# Mutating an antibody Fv against a RelE family toxin

The starting design was an antibody Fv modelled against a RelE family toxin from a type II toxin-antitoxin system of *Maribellus sediminis*. All structures and binding outcomes described here were computed, not measured.

Target sequence: MGKNYKIVFRKSAEKQLLKLPKETARNILKQIQSLSANPVPSRSKKMAGFDNVFRLRFRNYRIVYRIEKDELIIEIIKIGHRQNIYK

Starting design: VH: EVQLVESGGGLVQPGGSLRLSCAASGFKSKIQVTHWVRQAPGKGLEWVASILDWVSLTSYADSVKGRFTISADTSKNTAYLQMNSLRAEDTAVYYCARQELPLSQWFFLSFGGPKQYWGQGTLVTVSS VL: DIQMTQSPSSLSASVGDRVTITCRASQSIGSYLAWYQQKPGKAPKLLIYSASTLQSGVPSRFSGSRSGTDFTLTISSLQPEDFATYYCQQVLSLGSTFGQGTKVEIK

Predicted structure:
Amino acid sequence: MGKNYKIVFRKSAEKQLLKLPKETARNILKQIQSLSANPVPSRSKKMAGFDNVFRLRFRNYRIVYRIEKDELIIEIIKIGHRQNIYK
Amino acid sequence: EVQLVESGGGLVQPGGSLRLSCAASGFKSKIQVTHWVRQAPGKGLEWVASILDWVSLTSYADSVKGRFTISADTSKNTAYLQMNSLRAEDTAVYYCARQELPLSQWFFLSFGGPKQYWGQGTLVTVSS
Amino acid sequence: DIQMTQSPSSLSASVGDRVTITCRASQSIGSYLAWYQQKPGKAPKLLIYSASTLQSGVPSRFSGSRSGTDFTLTISSLQPEDFATYYCQQVLSLGSTFGQGTKVEIK
Repeated sequence: MGKNYKIVFRKSAEKQLLKLPKETARNILKQIQSLSANPVPSRSKKMAGFDNVFRLRFRNYRIVYRIEKDELIIEIIKIGHRQNIYK
Repeated sequence: EVQLVESGGGLVQPGGSLRLSCAASGFKSKIQVTHWVRQAPGKGLEWVASILDWVSLTSYADSVKGRFTISADTSKNTAYLQMNSLRAEDTAVYYCARQELPLSQWFFLSFGGPKQYWGQGTLVTVSS
Repeated sequence: DIQMTQSPSSLSASVGDRVTITCRASQSIGSYLAWYQQKPGKAPKLLIYSASTLQSGVPSRFSGSRSGTDFTLTISSLQPEDFATYYCQQVLSLGSTFGQGTKVEIK
């Protein structure tokens, strides 16, 4: 029996999502929604230098998120094209 | 002021169809999550369906999957519930509701949350 | 699906009584639980969110608490306007399930 996580978006991630084509945003949101039951899937990697920050790969996009286990929260920090995600 | 108004309820025979509307006004965010919650006479609240309107990301209760379709027209700030293959057990008052949390970085895109705003409800009766 | 088991289904109480209503989640939901009040013929009204935070405008006689997967709504001194049906709801996901409801009746 796994735990489900509440998914929330940082304001900056919300803004980045709104700049994407609607079909792309919908598909990214489906990927993000699946994190609720599977917070570290095979396409996600822990980011170096952070205890609880991860990067999910989806096509040419990256989703940076934080897991807060005590509050059962996944916070979406950043969404961007792989060329721009680290700037 | 913030307002939600349901319409489209009525009497319909089993197997029939009905389309409910939820007209919203006074909300500041241009992207909303709208929910349908129903209550059979003398019974409790049952979640029916939800939509994140901007991208039409939907979710349905098992009891209505395949029969009900939630949709939204963001230009009219209106959500819809198309109900097909209606059954007697679908008889209920249908409420639309919108969630909002105390404002922070996650107000618009939280998947789930308390239902702060409710419409008045519209009655659907499915009877021979 | 996360099941919410609410108890009791009904209770009788007098004005001034302390009333306690409980909900149990079938799995961990953190503090993502809301409490609603509903009067006959009216839409539900949000009382408490995040298990224990009062919604704006809700009297301080209402309080909420959590112990693991058990959640409690307390009315410290029942008032005439508090005779209603109360519902809990897990609010973790879009598919948010409700408890069965607790009707609070005048004794």

The prefixes H: and L: mark the binder's heavy and light chains, and unprefixed residues belong to the target. Numbering is sequential along each chain.

The Fv straddled helices and strands. On the helices, H:I31 lay against L18, and H:W54 covered L17, L18, K22 and A25. CDR-H3 followed the strand running from K6 to R10, with H:F111 hydrogen-bonded to I7, backbone to backbone. In the light chain, L:Y32 and L:L92 flanked K6.

## H:F108Y, L:G30S, L:S31R and L:L92I

Combining H:F108Y, L:G30S, L:S31R and L:L92I was predicted to strengthen binding, and this mutant became the incumbent, the best design so far. L:R31 formed a salt bridge with E71, while L:S30 hydrogen-bonded to the E71 backbone and rested against L72. L:I92 kept leucine's contacts with N4, Y5 and K6, whereas H:Y108 gave up packing against E14. The polar grip on E71 plausibly helped, though no mutation was isolated.

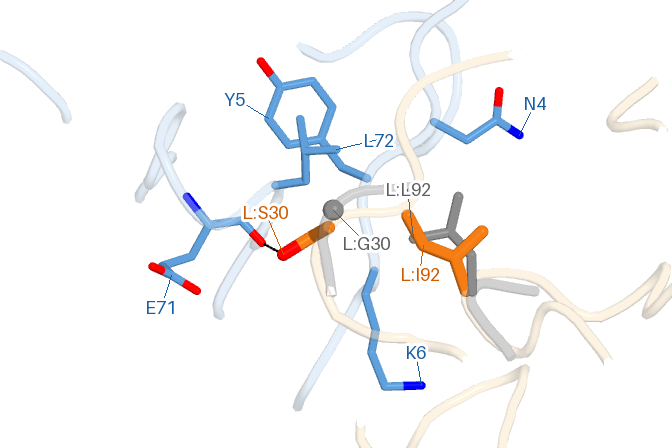
L:L92I and L:G30S near N4, K6, E71 and L72, with old side chains gray, new ones orange and target residues blue. Throughout, dashed lines are the polar contacts of just the one model drawn; some don't hold up in repeat predictions, and the text doesn't count them.

## H:V55A and L:L94R

The mutant carrying H:V55A and L:L94R ranked lower and was dropped. H:A55 still met R26 but lacked valine's contact with L29 and its backbone hydrogen bond to R26. L:R94 found no steady partner where leucine had grazed Q33. Elsewhere, H:L109 lost its backbone pairing with F9, so the cost may have extended beyond the mutated sites.

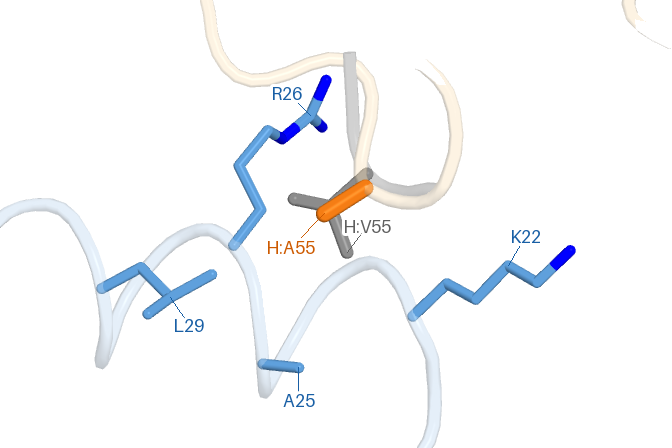
H:V55A beside K22, A25, R26 and L29.

## H:F107Y

H:F107Y left predicted affinity about the same and was not kept. In CDR-H3, phenylalanine had only brushed F9 and R10, whereas tyrosine settled against V8 and E75. The closer packing brought no evident benefit.

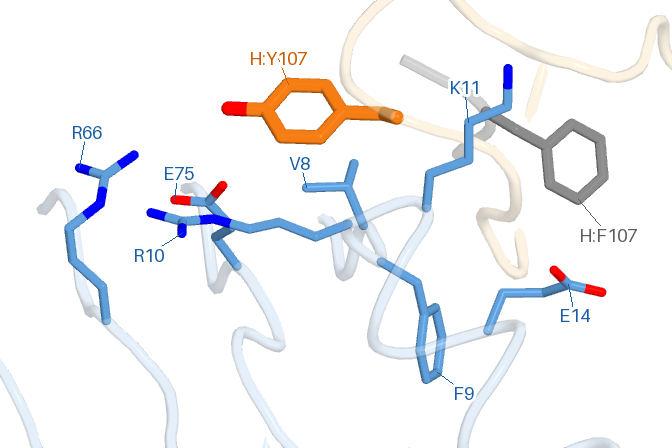
H:F107Y among V8, F9, R10 and E75.

## H:F107L

H:F107L ranked about level with the incumbent, which stayed. Leucine made only glancing contact with F9, suggesting that this position did not depend on an aromatic ring.

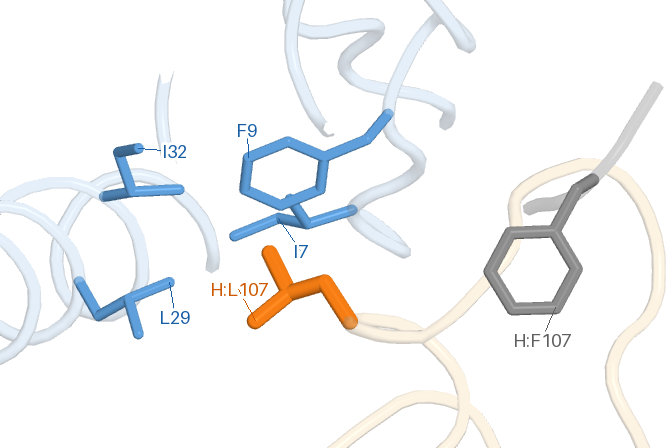
H:F107L with I7, F9, L29 and I32, the old binder overlaid on the new pose.

## H:Q105G, H:L109R, H:F111L and L:Y32F

Together, H:Q105G, H:L109R, H:F111L and L:Y32F made little difference to the prediction, and none was retained. H:R109 kept the backbone pairing with F9 and added a salt bridge to E14, while H:L111 still met I7 and Q33. H:G105 lost a faint contact with K11, and L:F32, lacking a hydroxyl, lost the hydrogen bond to the E71 backbone. Gains and losses may have cancelled, or each may have been small.

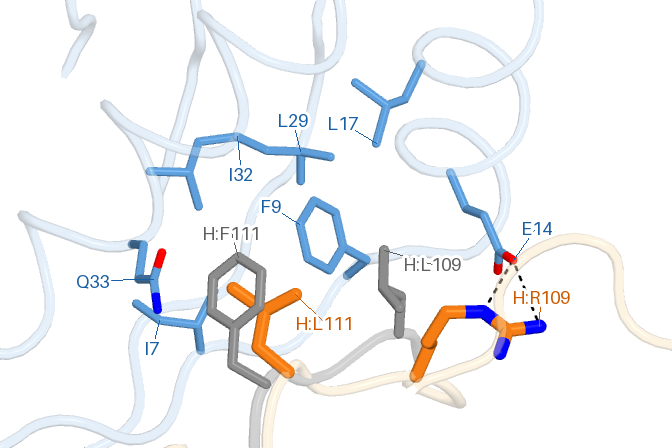
H:F111L and H:L109R near I7, F9, E14 and Q33.

## L:S93I

L:S93I was expected to enhance affinity and joined the incumbent. Serine at this CDR-L3 position had made no steady contact, but isoleucine reached N4, taking over that contact from L:I92. H:F107 also closed against F9. The larger, branched side chain probably gave the target's N-terminal loop more surface to rest on.

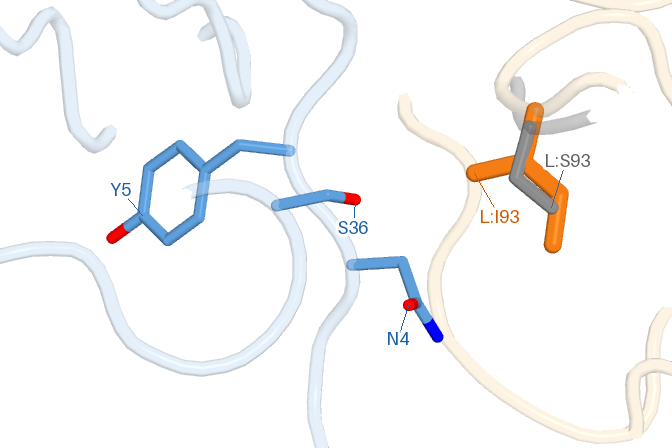
L:S93I with N4, Y5 and S36.

## H:W106F, H:G113W, L:S30Y and L:R31H

With H:W106F, H:G113W, L:S30Y and L:R31H, the design came out far behind in the prediction and was discarded. It could not be placed reliably on the target, so its contacts were unknown. The mutations removed the serine and arginine that had held E71 and put a bulky ring where glycine had skirted K6. Either could have hurt, as could shrinking H:W106 near F9 and E75.

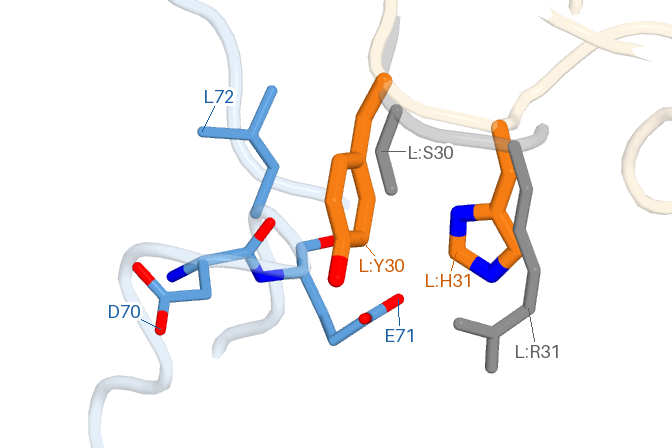
L:S30Y and L:R31H near D70, E71 and L72, overlaid on the earlier design's pose.

## H:V55W, H:F111H, L:Y32G and L:I93V

The set H:V55W, H:F111H, L:Y32G and L:I93V was predicted to weaken binding, so the incumbent stood. The pose shifted, and H:W55 spread over the helical patch while H:W54 lost L17, L18 and A25. One tryptophan had apparently displaced the other. Meanwhile, H:H111 lost packing against I7 and I32, and L:G32 left K6, I73 and E71 altogether. L:V93 still reached N4.

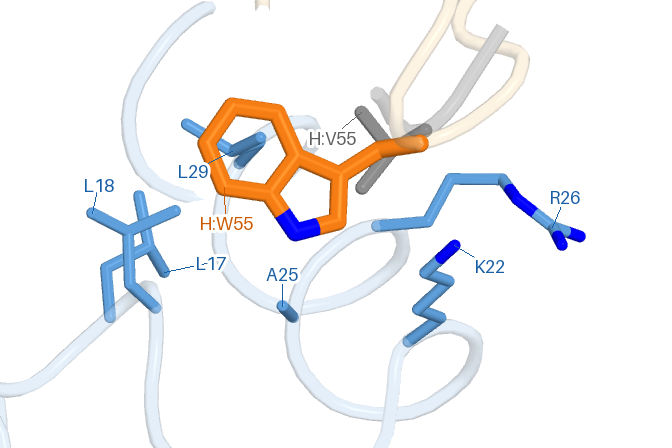
H:V55W with L17, L18, K22, A25, R26 and L29.

## H:S110Q and L:I29F

Pairing H:S110Q with L:I29F gave a mutant that ranked lower and was set aside. H:S110 had hydrogen-bonded to K6 and the I7 backbone; glutamine did neither, perhaps being too long for the site. L:F29 only skimmed N4 and L72, and the nearby L:Q27, L:S30 and L:Y32 lost hydrogen bonds to the target's backbone, suggesting a disturbed CDR-L1.

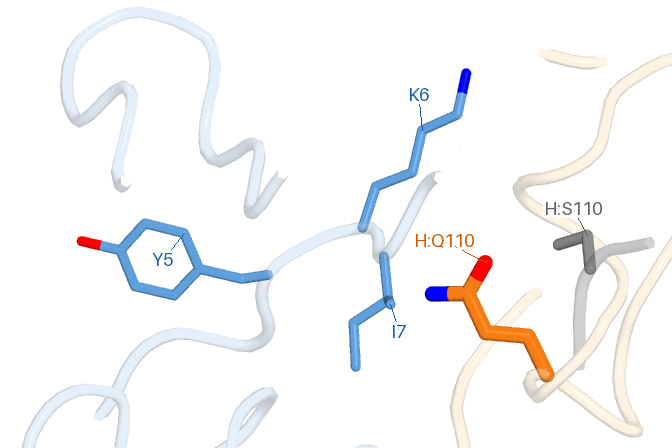
H:S110Q beside Y5, K6 and I7, the old binder overlaid on the new pose.

## L:Y32D and L:I92V

L:Y32D with L:I92V was expected to reduce affinity and went no further. Aspartate formed a salt bridge with K6 but gave up I73 and the E71 backbone. The shorter L:V92 kept K6 while losing Y5 and L72. The charge pair evidently did not repay the lost packing and hydrogen bonding.

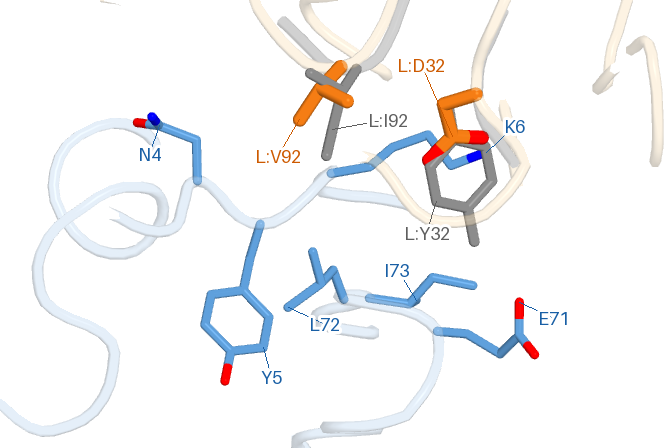
L:Y32D and L:I92V around Y5, K6, E71, L72 and I73.

## H:I31A and L:I92L

H:I31A plus the reversion L:I92L came out behind in the prediction, leaving the incumbent in place. Alanine no longer reached E14 and L18. L:L92 met N4 and K6 but not Y5 or L72, and L:S30 lost its hydrogen bond to E71. Either mutation could have been responsible.

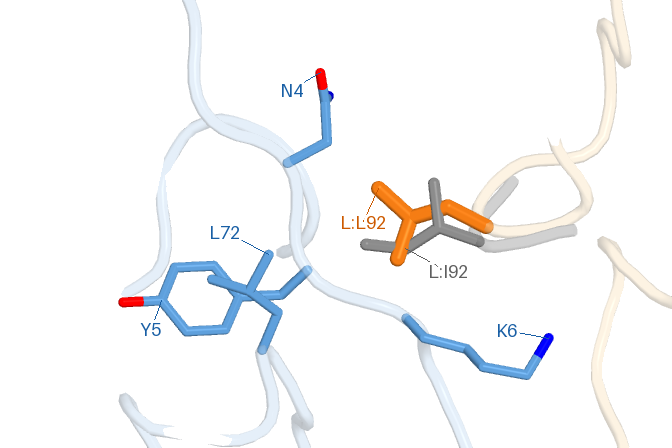
L:I92L with N4, Y5, K6 and L72.

## H:W54M, H:V55D, H:L103E and L:I92V

The mutant with H:W54M, H:V55D, H:L103E and L:I92V ranked far lower and was rejected. No dependable pose emerged. In the incumbent, H:W54 had covered L17, L18 and A25, H:V55 had met R26, and L:I92 had lain against Y5, K6 and L72, while H:L103 had no steady partner. Removing a broad ring and adding charge beside the nonpolar helical patch was one plausible cause.

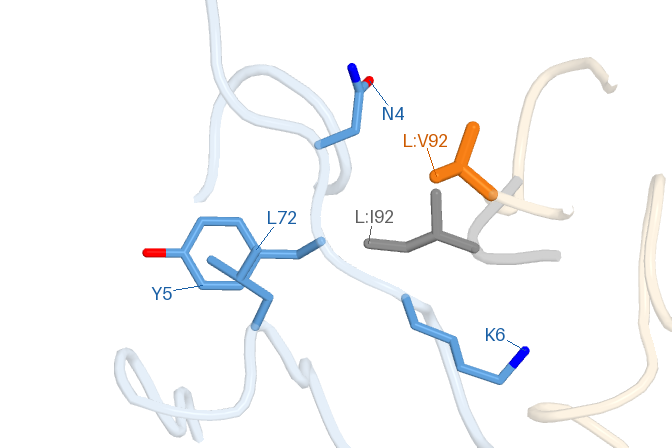
L:I92V near N4, Y5, K6 and L72, overlaid on the earlier design's pose.

## H:S29A, L:Q27M, L:I29T and L:I92A

Introducing H:S29A, L:Q27M, L:I29T and L:I92A weakened predicted binding, and none was carried forward. L:A92 lost isoleucine's packing against Y5, K6 and L72, and L:M27 lost glutamine's hydrogen bond to the G2 backbone. H:A29 and L:T29 made little or no contact. As in the L:I29F mutant, hydrogen bonds to E71 disappeared, hinting that L:I29 supported the loop's shape.

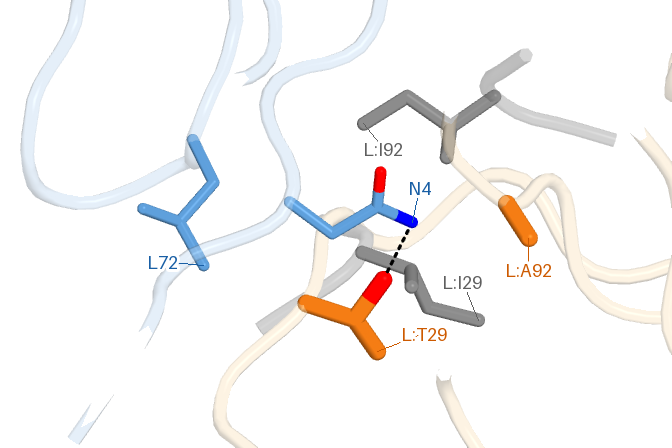
L:I92A and L:I29T near N4 and L72, the old binder overlaid on the new pose.

## H:I31D

H:I31D alone was expected to reduce affinity sharply, so isoleucine stayed. The mutant yielded no trustworthy model of the complex. Isoleucine had rested against E14 and L18, so aspartate would probably have faced both a like charge and a nonpolar surface unable to compensate for lost hydration.

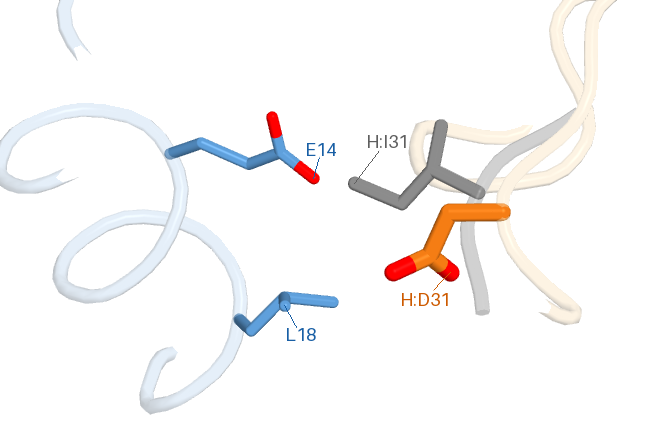
H:I31D beside E14 and L18, overlaid on the earlier design's pose.

## H:F111M

H:F111M roughly tied with the incumbent in the prediction and was not adopted. Phenylalanine had nestled against I7, I32 and Q33, yet methionine held no steady contact. The contacts did not explain this tolerance.

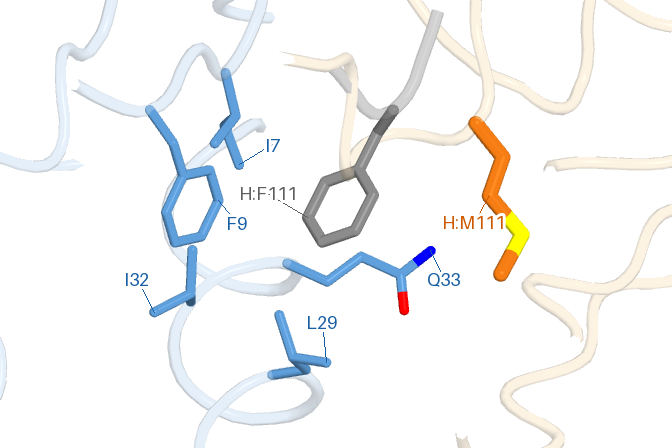
H:F111M with I7, F9, L29, I32 and Q33.

## H:S29H and L:Y32F

H:S29H with L:Y32F came out ahead in the prediction and became the incumbent. H:H29, like serine, had no steady target contact. L:F32 kept the ring against K6 and I73 but shed the hydrogen bond to E71. New packing appeared elsewhere: H:K30 against L18, H:Y108 against K11 and L:S30 against E71. The benefit may therefore have been indirect, and neither mutation could be credited alone.

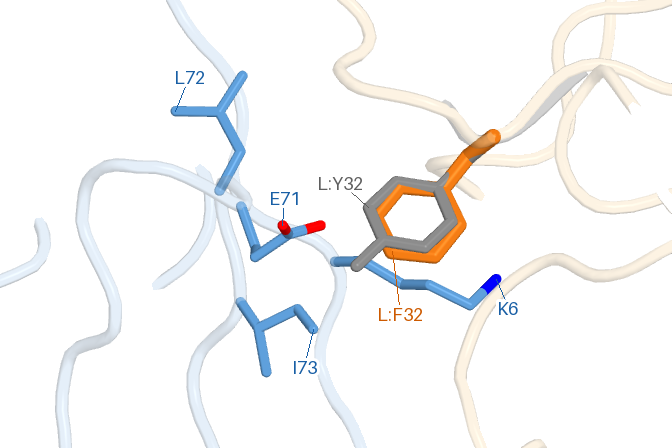
L:Y32F among K6, E71, L72 and I73.

## The resulting design

The best design carried H:S29H, H:F108Y, L:G30S, L:S31R, L:Y32F, L:L92I and L:S93I. It ranked far higher than the start, and its interface was predicted with confidence.

Final design: VH: EVQLVESGGGLVQPGGSLRLSCAASGFKHKIQVTHWVRQAPGKGLEWVASILDWVSLTSYADSVKGRFTISADTSKNTAYLQMNSLRAEDTAVYYCARQELPLSQWFYLSFGGPKQYWGQGTLVTVSS VL: DIQMTQSPSSLSASVGDRVTITCRASQSISRFLAWYQQKPGKAPKLLIYSASTLQSGVPSRFSGSRSGTDFTLTISSLQPEDFATYYCQQVIILGSTFGQGTKVEIK

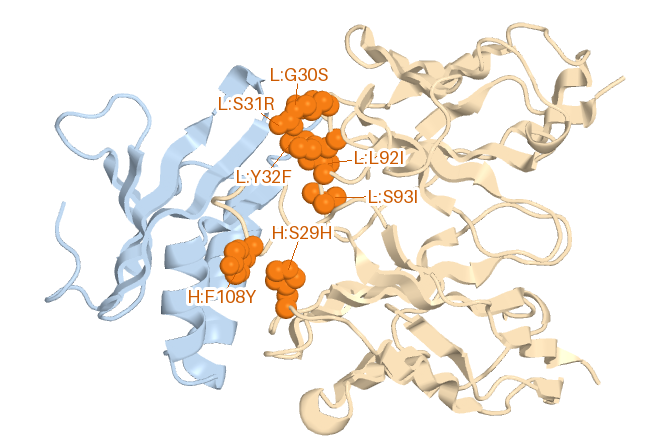
The final complex, with the target pale blue, the binder pale orange and side chains that differ from the start as orange spheres.

## What the target wants from a binder

On the helices, the predictions favored substantial nonpolar side chains at H:I31, H:W54 and H:V55. Along the strand, CDR-H3 paired its backbone with I7, F9 and K11, which may explain why several substitutions at H:F107 and H:F111 were tolerated. The leading designs kept the small, polar H:S110.

In the light chain, the predictions favored serine and arginine at L:30 and L:31 facing E71, an aromatic ring at L:32 against K6 and I73, and isoleucines at L:92 and L:93 along the N-terminal segment. Of these, only L:S93I was tested alone.

The clearest thing to avoid was aspartate at H:31. Mutants that shrank H:I31, H:W54, H:V55 or L:I92, removed the ring at L:32, or replaced L:I29 also ranked lower, though always with other mutations present. A new salt bridge or larger side chain did not improve predicted binding when it came with a broad loss of existing packing.